# A nanobody against the quinol monooxygenase YgiN

The target was the quinol monooxygenase YgiN from Alphaproteobacteria.

Target sequence: MYAVCVKFEIAAGQMAAFLPLVRTNAAASVRDEVGCHRFDVLTDATKPGQVFLYELYDDCAAFDVHLTTPHFHVFDDATNAMIVGKHLDLWDTVTP

Starting nanobody, numbered sequentially rather than by an antibody scheme: EVQLVESGGGLVQPGGSLRLSCAASGRTFGLIYMAWFRQAPGQEREFVAGIFVITGRTLYADSVRGRFTNSRDNSKNTLYLQMNSLRAEDTAVYYCAAVDYIPYPLVYRASGLDYWGQGTLVTVSS

Modelled complex:
């Protein structure tokens, strides 16, 4: 499996608008993408303005497909102005 | 908002090699997919090679597979096309293209790309 870890830093005052959008993208990814097996949205009260995503895909090709979906495009277009930091960490091997 | 500039074209003999470069500038951090297309006189632009920016995964047209290598240097925002074993039918203007969103079926089609360079001429002739 292919793991994708994303850390977002969200602009002040934008978290309430951001969270429904990322949760909608997460649900659509698991529901509509045969190659997406998991999409967790993590928050922590001690880390205000931070959102962490844990995503599992069949392989890197399945993640490329995710980036070409309409639900990802809607999410990306709606949220890009809310994001002040983004870090992506990709893992090609997952040992349960 | 994204500017693409190709370089490295020229005249080369059959069997020879060239390396094309595409320098990207502007709002490049949102790009998902970059590609090389080529256009011979009287022909439509045809897909040559593509790269998914985040994973580095590459796609090739059947006509160039095994001869051309598509790669990207993220630190320089530069896409490269190493062309080996060149043939007369590879003669064309080569275009770099990029996009920040593309439906997957369009990754092989010029209509799926939004940003285009002005092209660089490759001539393969003895």
């Amino acid at each position: 499996m292919y793991a994708v870890c994303v850390k977002f830093e969200i602009a002040a005052g934008q978290m309430a608008a951001f969270l429904p959008l990322v949760r909608t993208n997460a649900a659509a990814s698991v529901r509509d993408e045969v190659g997406c097996h998991r999409f967790d949205v993590l928050t922590d009260a001690t880390k205000p303005g931070q959102v962490f995503l844990y995503e599992l895909y069949d392989d890197c090709a399945a993640f490329d497909v995710h980036l070409t979906t309409p639900h990802f495009h809607v999410f990306d277009d709606a949220t890009n102005a809310m994001i002040v930091g983004k870090h992506l960490d990709l893992w090609d091997t997952v040992t349960p | 908002e994204v500017q693409l500039v190709e370089s490295g074209g020229g005249l080369v003999q059959p069997g020879g090699s060239l390396r094309l470069s595409c320098a990207a500038s502007g709002r490049t951090f949102g790009l998902i997919y970059m590609a090389w297309f080529r256009q011979a006189p009287g022909q439509e632009r045809e897909f040559v090679a593509g790269i998914f920016v985040i994973t580095g995964r590459t796609l090739y047209a059947d006509s160039v597979r095994g001869r051309f290598t598509n790669s990207r240097d993220n630190s320089k925002n530069t896409l490269y096309l190493q062309m080996n074993s060149l043939r007369a039918e590879d003669t064309a203007v080569y275009y770099c293209a990029a996009v920040d969103y593309i439906p997957y079926p369009l990754v092989y089609r010029a209509s799926g790309l939004d940003y285009w360079g002005q092209g660089t001429l490759v001539t393969v002739s003895s």

All structures and binding effects described here were predicted by computer, and none was measured at the bench.

## CDR2 and CDR3 around target D64 and T68

F52V + Y101E sharply reduced predicted binding relative to the starting design. In the nanobody, F52 of CDR2 had rested against target D64, while Y101 of CDR3 had hydrogen-bonded to the backbone of target T68 and lain against T68, T69 and H73. The variant could not be placed reliably on the target. Losing both rings probably removed useful surface, though their separate roles were unresolved.

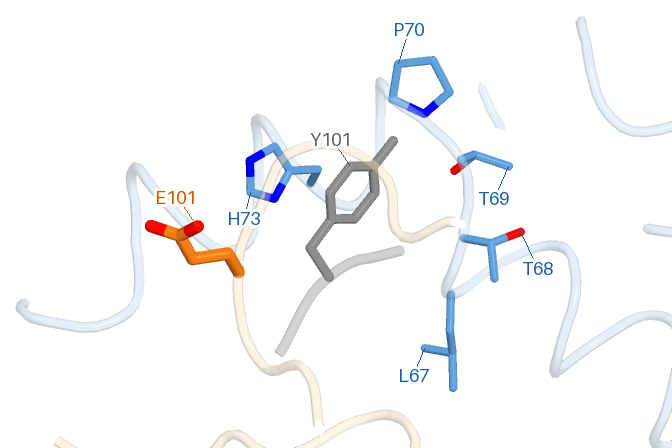
Y101E laid onto the earlier pose near target T68, T69 and H73, with the old side chain gray, the new one orange and target residues blue. Dashes in these pictures mark polar contacts in a single prediction; the description keeps to bonds found in a majority of the models.

V107L, in CDR3, improved predicted binding and became the current lead. Neither valine nor leucine touched the target consistently, so the contacts did not explain the gain.

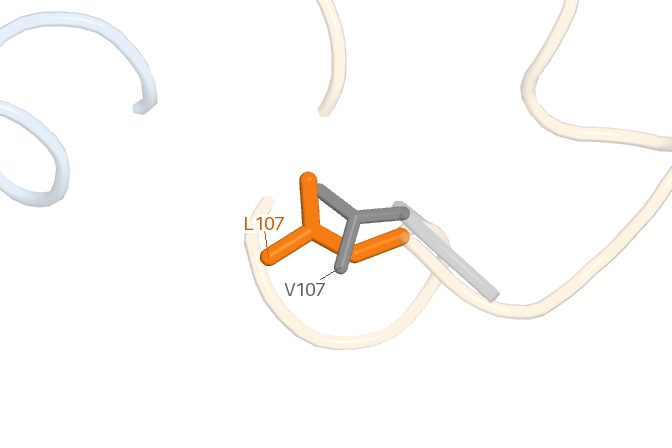
V107L, with no target residue near enough to draw.

With I54R + T55R + Y101L, predicted binding was greatly reduced. Binder I54 had sat on a hydrophobic patch formed by target F63, L67, L88 and L90. Its neighbor T55 had touched target C60, F63 and D64, hydrogen-bonding to D64. No dependable pose emerged. Long, charged arginines plausibly suited this greasy surface poorly, but leucine also removed the hydroxyl of binder Y101.

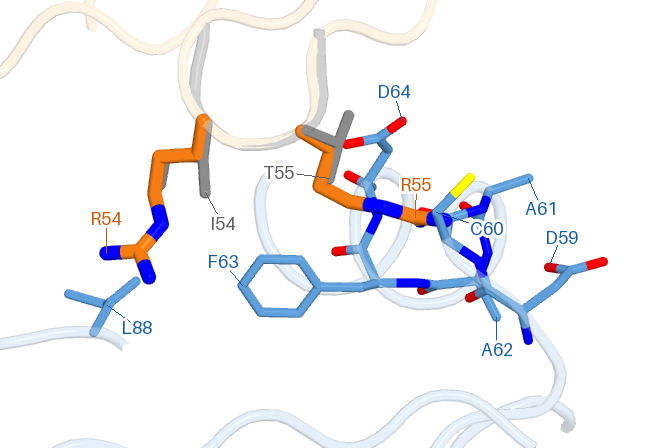
T55R and I54R laid onto the earlier pose near target C60, F63, D64 and L88.

I32T + F52I + I54F also reduced predicted binding steeply, leaving the binding mode uncertain. Binder I32, in CDR1, had shared target L67 with I54. Threonine made that position smaller and more polar, while the CDR2 mutations effectively swapped a ring and a branched chain. Shape may have mattered as much as hydrophobicity.

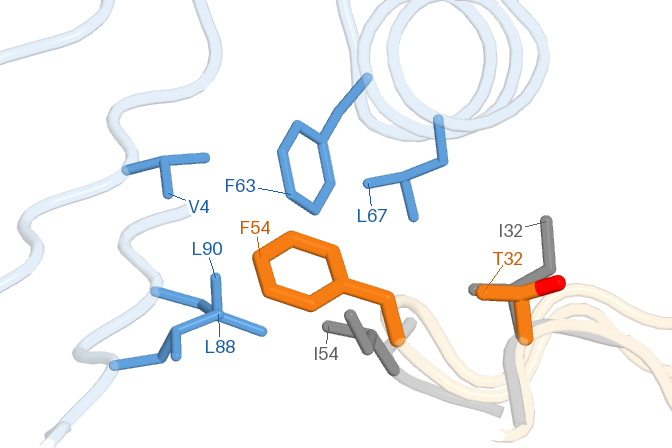
I54F and I32T laid onto the earlier pose near target F63, L67, L88 and L90.

For F52R + R57K + P103K, predicted binding was much reduced, again without a trustworthy pose. Binder R57 had formed a salt bridge with target D64 and touched A61, while binder P103 had only grazed target T68. Lysine kept the charge at 57 but lacked arginine's flat, multi-donor head. Extra positive charge near D64 evidently did not make up for what was lost.

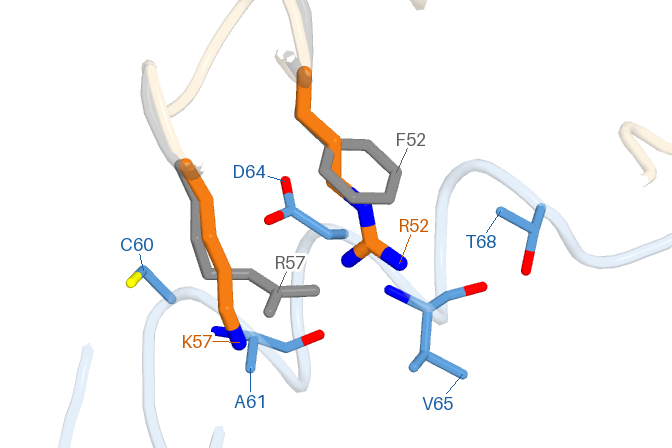
F52R and R57K laid onto the earlier pose near target A61, D64 and T68.

## Loop positions beside the interface

Y33F, in CDR1, greatly reduced predicted binding. Only a hydroxyl was removed, and neither ring made lasting contact with the target. The hydroxyl may have supported the nanobody's own loops, but the interface offered no explanation.

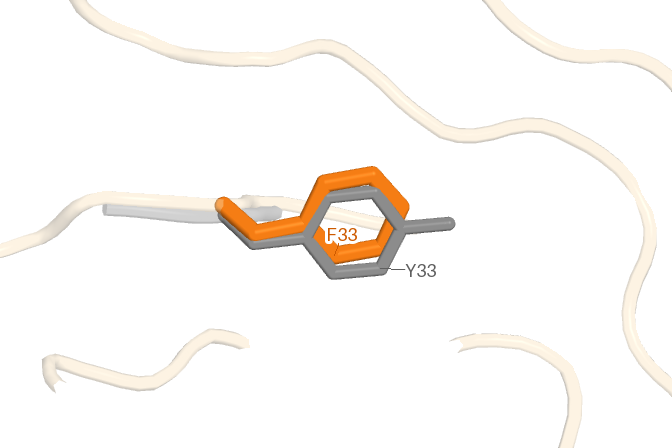
Y33F, with no target residue within drawing range.

Predicted binding improved with M34E + P105E, and this pair joined V107L in the current lead. Neither position, in CDR1 and CDR3 respectively, engaged the target steadily before or after. Binder R57 did add close contact with target D64 to its salt bridge, suggesting an indirect adjustment that could not be assigned to either glutamate.

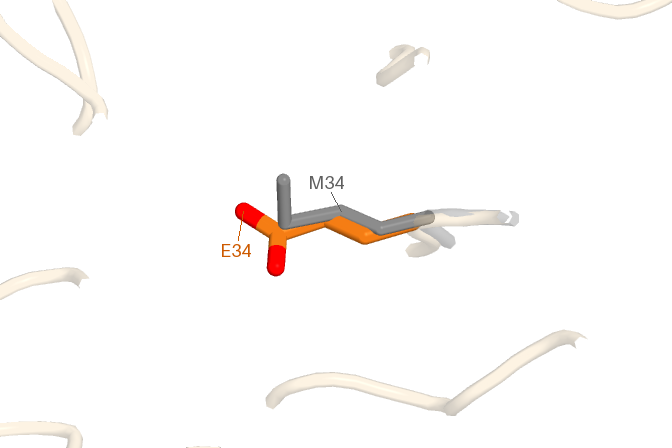
M34E, with no target residue close enough to show.

## CDR1 and CDR2 from target C60 to N80

I54T + R57I + P103K strongly reduced predicted binding, and no convincing complex formed in the model. Threonine offered less nonpolar surface to the target patch around L67 and L88, and isoleucine could not replace the salt bridge from binder R57 to target D64. Either loss could have contributed, as could replacing the rigid proline in CDR3.

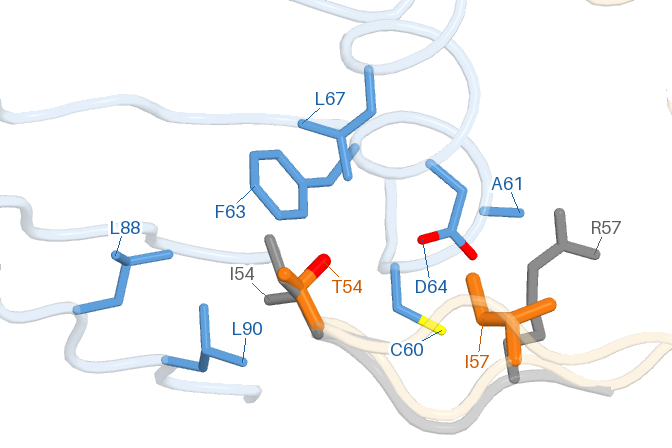
I54T and R57I laid onto the earlier pose near target D64, L67 and L88.

F29R + Y108R + L113F improved predicted binding, and all three mutations were carried into the current lead. Binder F29, in CDR1, had merely brushed target N80. Arginine lay against N80, hydrogen-bonded to it through both main chain and side chain, and reached the backbone of target N80 and I83. Such a donor suits exposed carbonyls at the end of a helix. The CDR3 positions 108 and 113 stayed out of steady contact.

CDR2 resettled too. Binder F52 gained target L67 and T68, binder I54 traded target L88 for F72, and binder T55 lost target C60 and its hydrogen bond to D64. R29 was the likeliest source of the gain, but it was never tested alone.

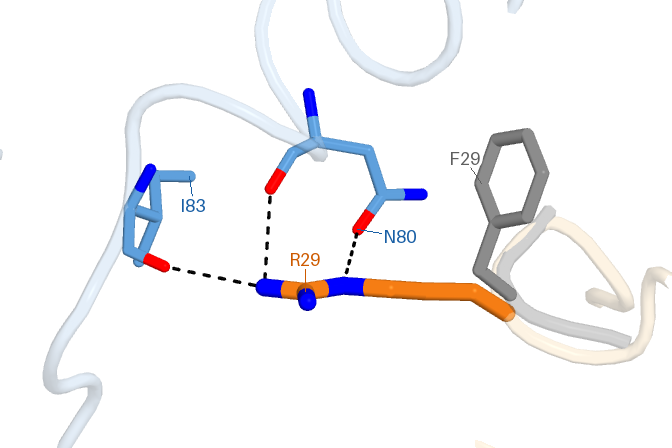
F29R beside target N80 and I83, with the old binder laid onto the new pose.

R57V alone was enough to leave predicted binding greatly reduced, with no reliable pose. The arginine had lain along target C60 and D64 and paired with the D64 carboxylate. Valine had neither the reach nor the charge, making this the most direct evidence that the arginine served as an anchor.

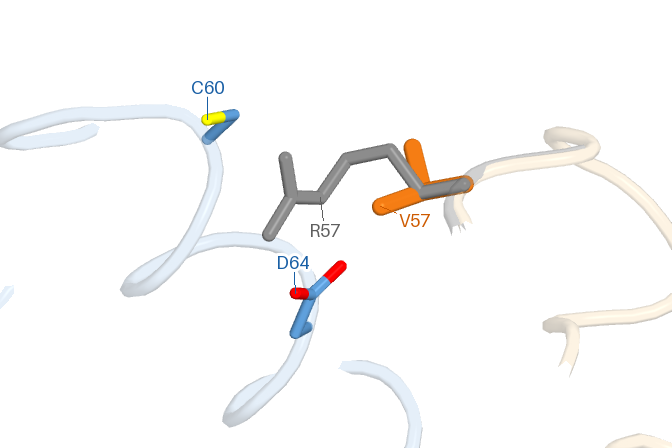
R57V laid onto the earlier pose near target C60 and D64.

G30Q + F52R + R57N likewise reduced predicted binding by a wide margin and left the placement in doubt. Binder G30 had skimmed target D76 and N80, and F52 had covered target D64, L67 and T68. Asparagine could not form the salt bridge at 57, and an arginine at 52 apparently did not substitute for it.

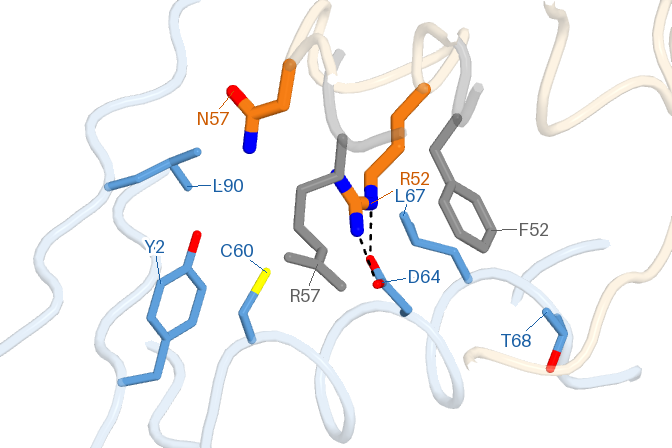
F52R and R57N near target C60, D64, L67 and T68.

## CDR3 along target T68 and H73

Y101R + Y104W reduced predicted binding. In the current lead, binder Y101 lay against target P70 and H73. Arginine kept H73, left P70 and formed salt bridges with target D76 and D77, while tryptophan at 104 retained the tyrosine's contacts with target V65 and T68.

The nanobody shifted, however. Binder I54 regained target L88 and T55 regained its C60 contact and D64 hydrogen bond, but binder R29 lost its hydrogen bonds to target N80. The new salt bridges seemingly did not repay that loss.

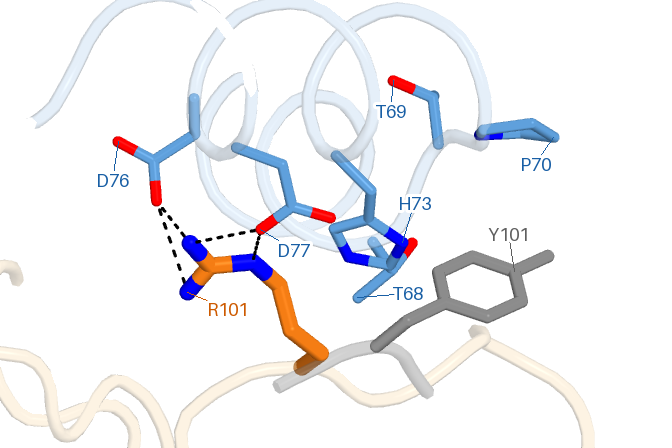
Y101R near target P70, H73, D76 and D77.

Predicted binding was severely reduced by F52Y + Y101D + Y104M, which gave no credible pose. The mutations added a hydroxyl to the binder ring beside target L67 and took away both CDR3 rings. Aspartate at 101 would cover little of target P70 and H73 and might be repelled by nearby D76, though it was not isolated as the cause.

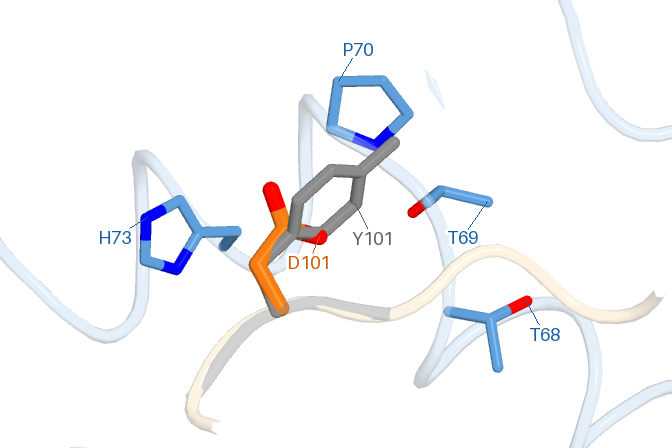
Y101D laid onto the earlier pose near target T68, P70 and H73.

F52L + Y101S brought another large reduction in predicted binding and another unresolved pose. Leucine preserved hydrophobicity near target L67 and serine preserved a hydroxyl near target H73, but neither offered a broad, flat face. As with F52V + Y101E, losing both rings was the probable difficulty.

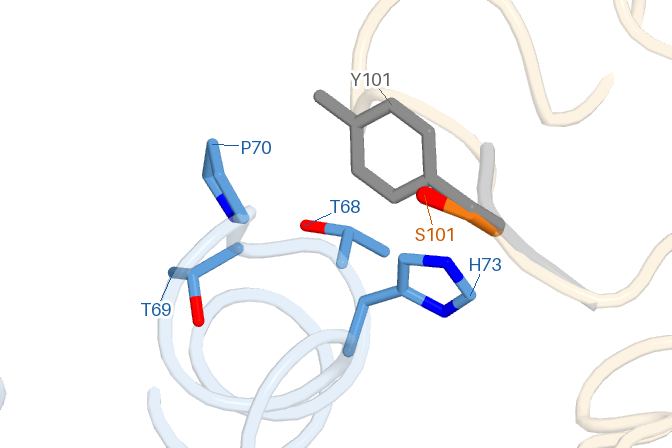
Y101S laid onto the earlier pose near target P70 and H73.

With D100R + L107G, predicted binding was heavily reduced. The backbone of binder D100 had hydrogen-bonded to target H73, and L107 had by now settled against target T68. Neither replacement held a steady contact. Binder I54 and T55 recovered earlier contacts, while R29 again lost its hydrogen bonds to target N80. Since arginine has the same backbone groups as aspartate, the lost H73 bond suggested that CDR3 had moved.

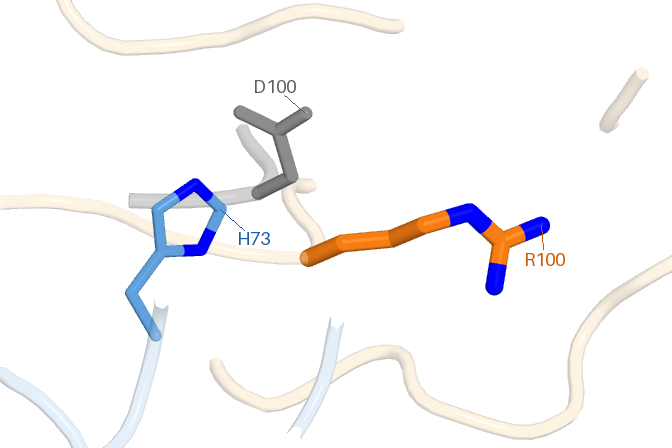
D100R near target H73.

G30S + P103D + Y104A markedly reduced predicted binding. Binder positions 30 and 103 remained at the fringe of the interface, but alanine at 104 only grazed target T68, where tyrosine had covered V65 and T68. Binder F52 lost target L67 and T68, and the R29 main chain lost its bond to target N80, although I54 gained target F63, L88 and L90. The missing ring was a plausible cause, though both other mutations could have altered loop shape.

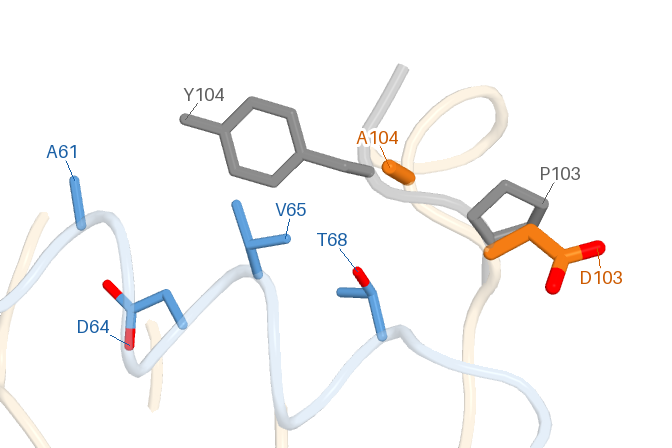
Y104A and P103D near target D64, V65 and T68.

## The whole interface

The best design carried F29R + M34E + P105E + V107L + Y108R + L113F. Its predicted binding was greatly improved over the start, and its interface was modelled with confidence.

Best design: EVQLVESGGGLVQPGGSLRLSCAASGRTRGLIYEAWFRQAPGQEREFVAGIFVITGRTLYADSVRGRFTNSRDNSKNTLYLQMNSLRAEDTAVYYCAAVDYIPYELLRRASGFDYWGQGTLVTVSS

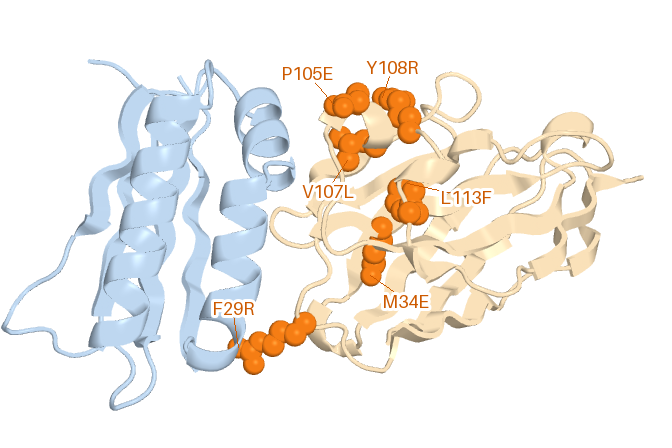
The final complex, with the target pale blue, the binder pale orange and side chains that differ from the start as orange spheres.

## What YgiN wants from a binder

The predictions favored an arginine at each end of the site: binder R57 paired with target D64, and binder R29 hydrogen-bonded around target N80 and I83. Between them they favored nonpolar side chains, with I32 and I54 on target F72, I32 and F52 on target L67, and a compact T55 against target F63 and L90. In CDR3, they favored Y101 on target P70 and H73, an aromatic Y104 on target V65 and T68, L107 beside target T68, and a loop shape that let the D100 backbone reach target H73.

They disfavored replacing binder R57 or removing the Y33 hydroxyl, each costly on its own. From combined mutations only, they also argued against losing the rings at 52, 101 and 104, putting polar residues at 54, or adding salt bridges at the expense of the hydrogen bonds to target N80.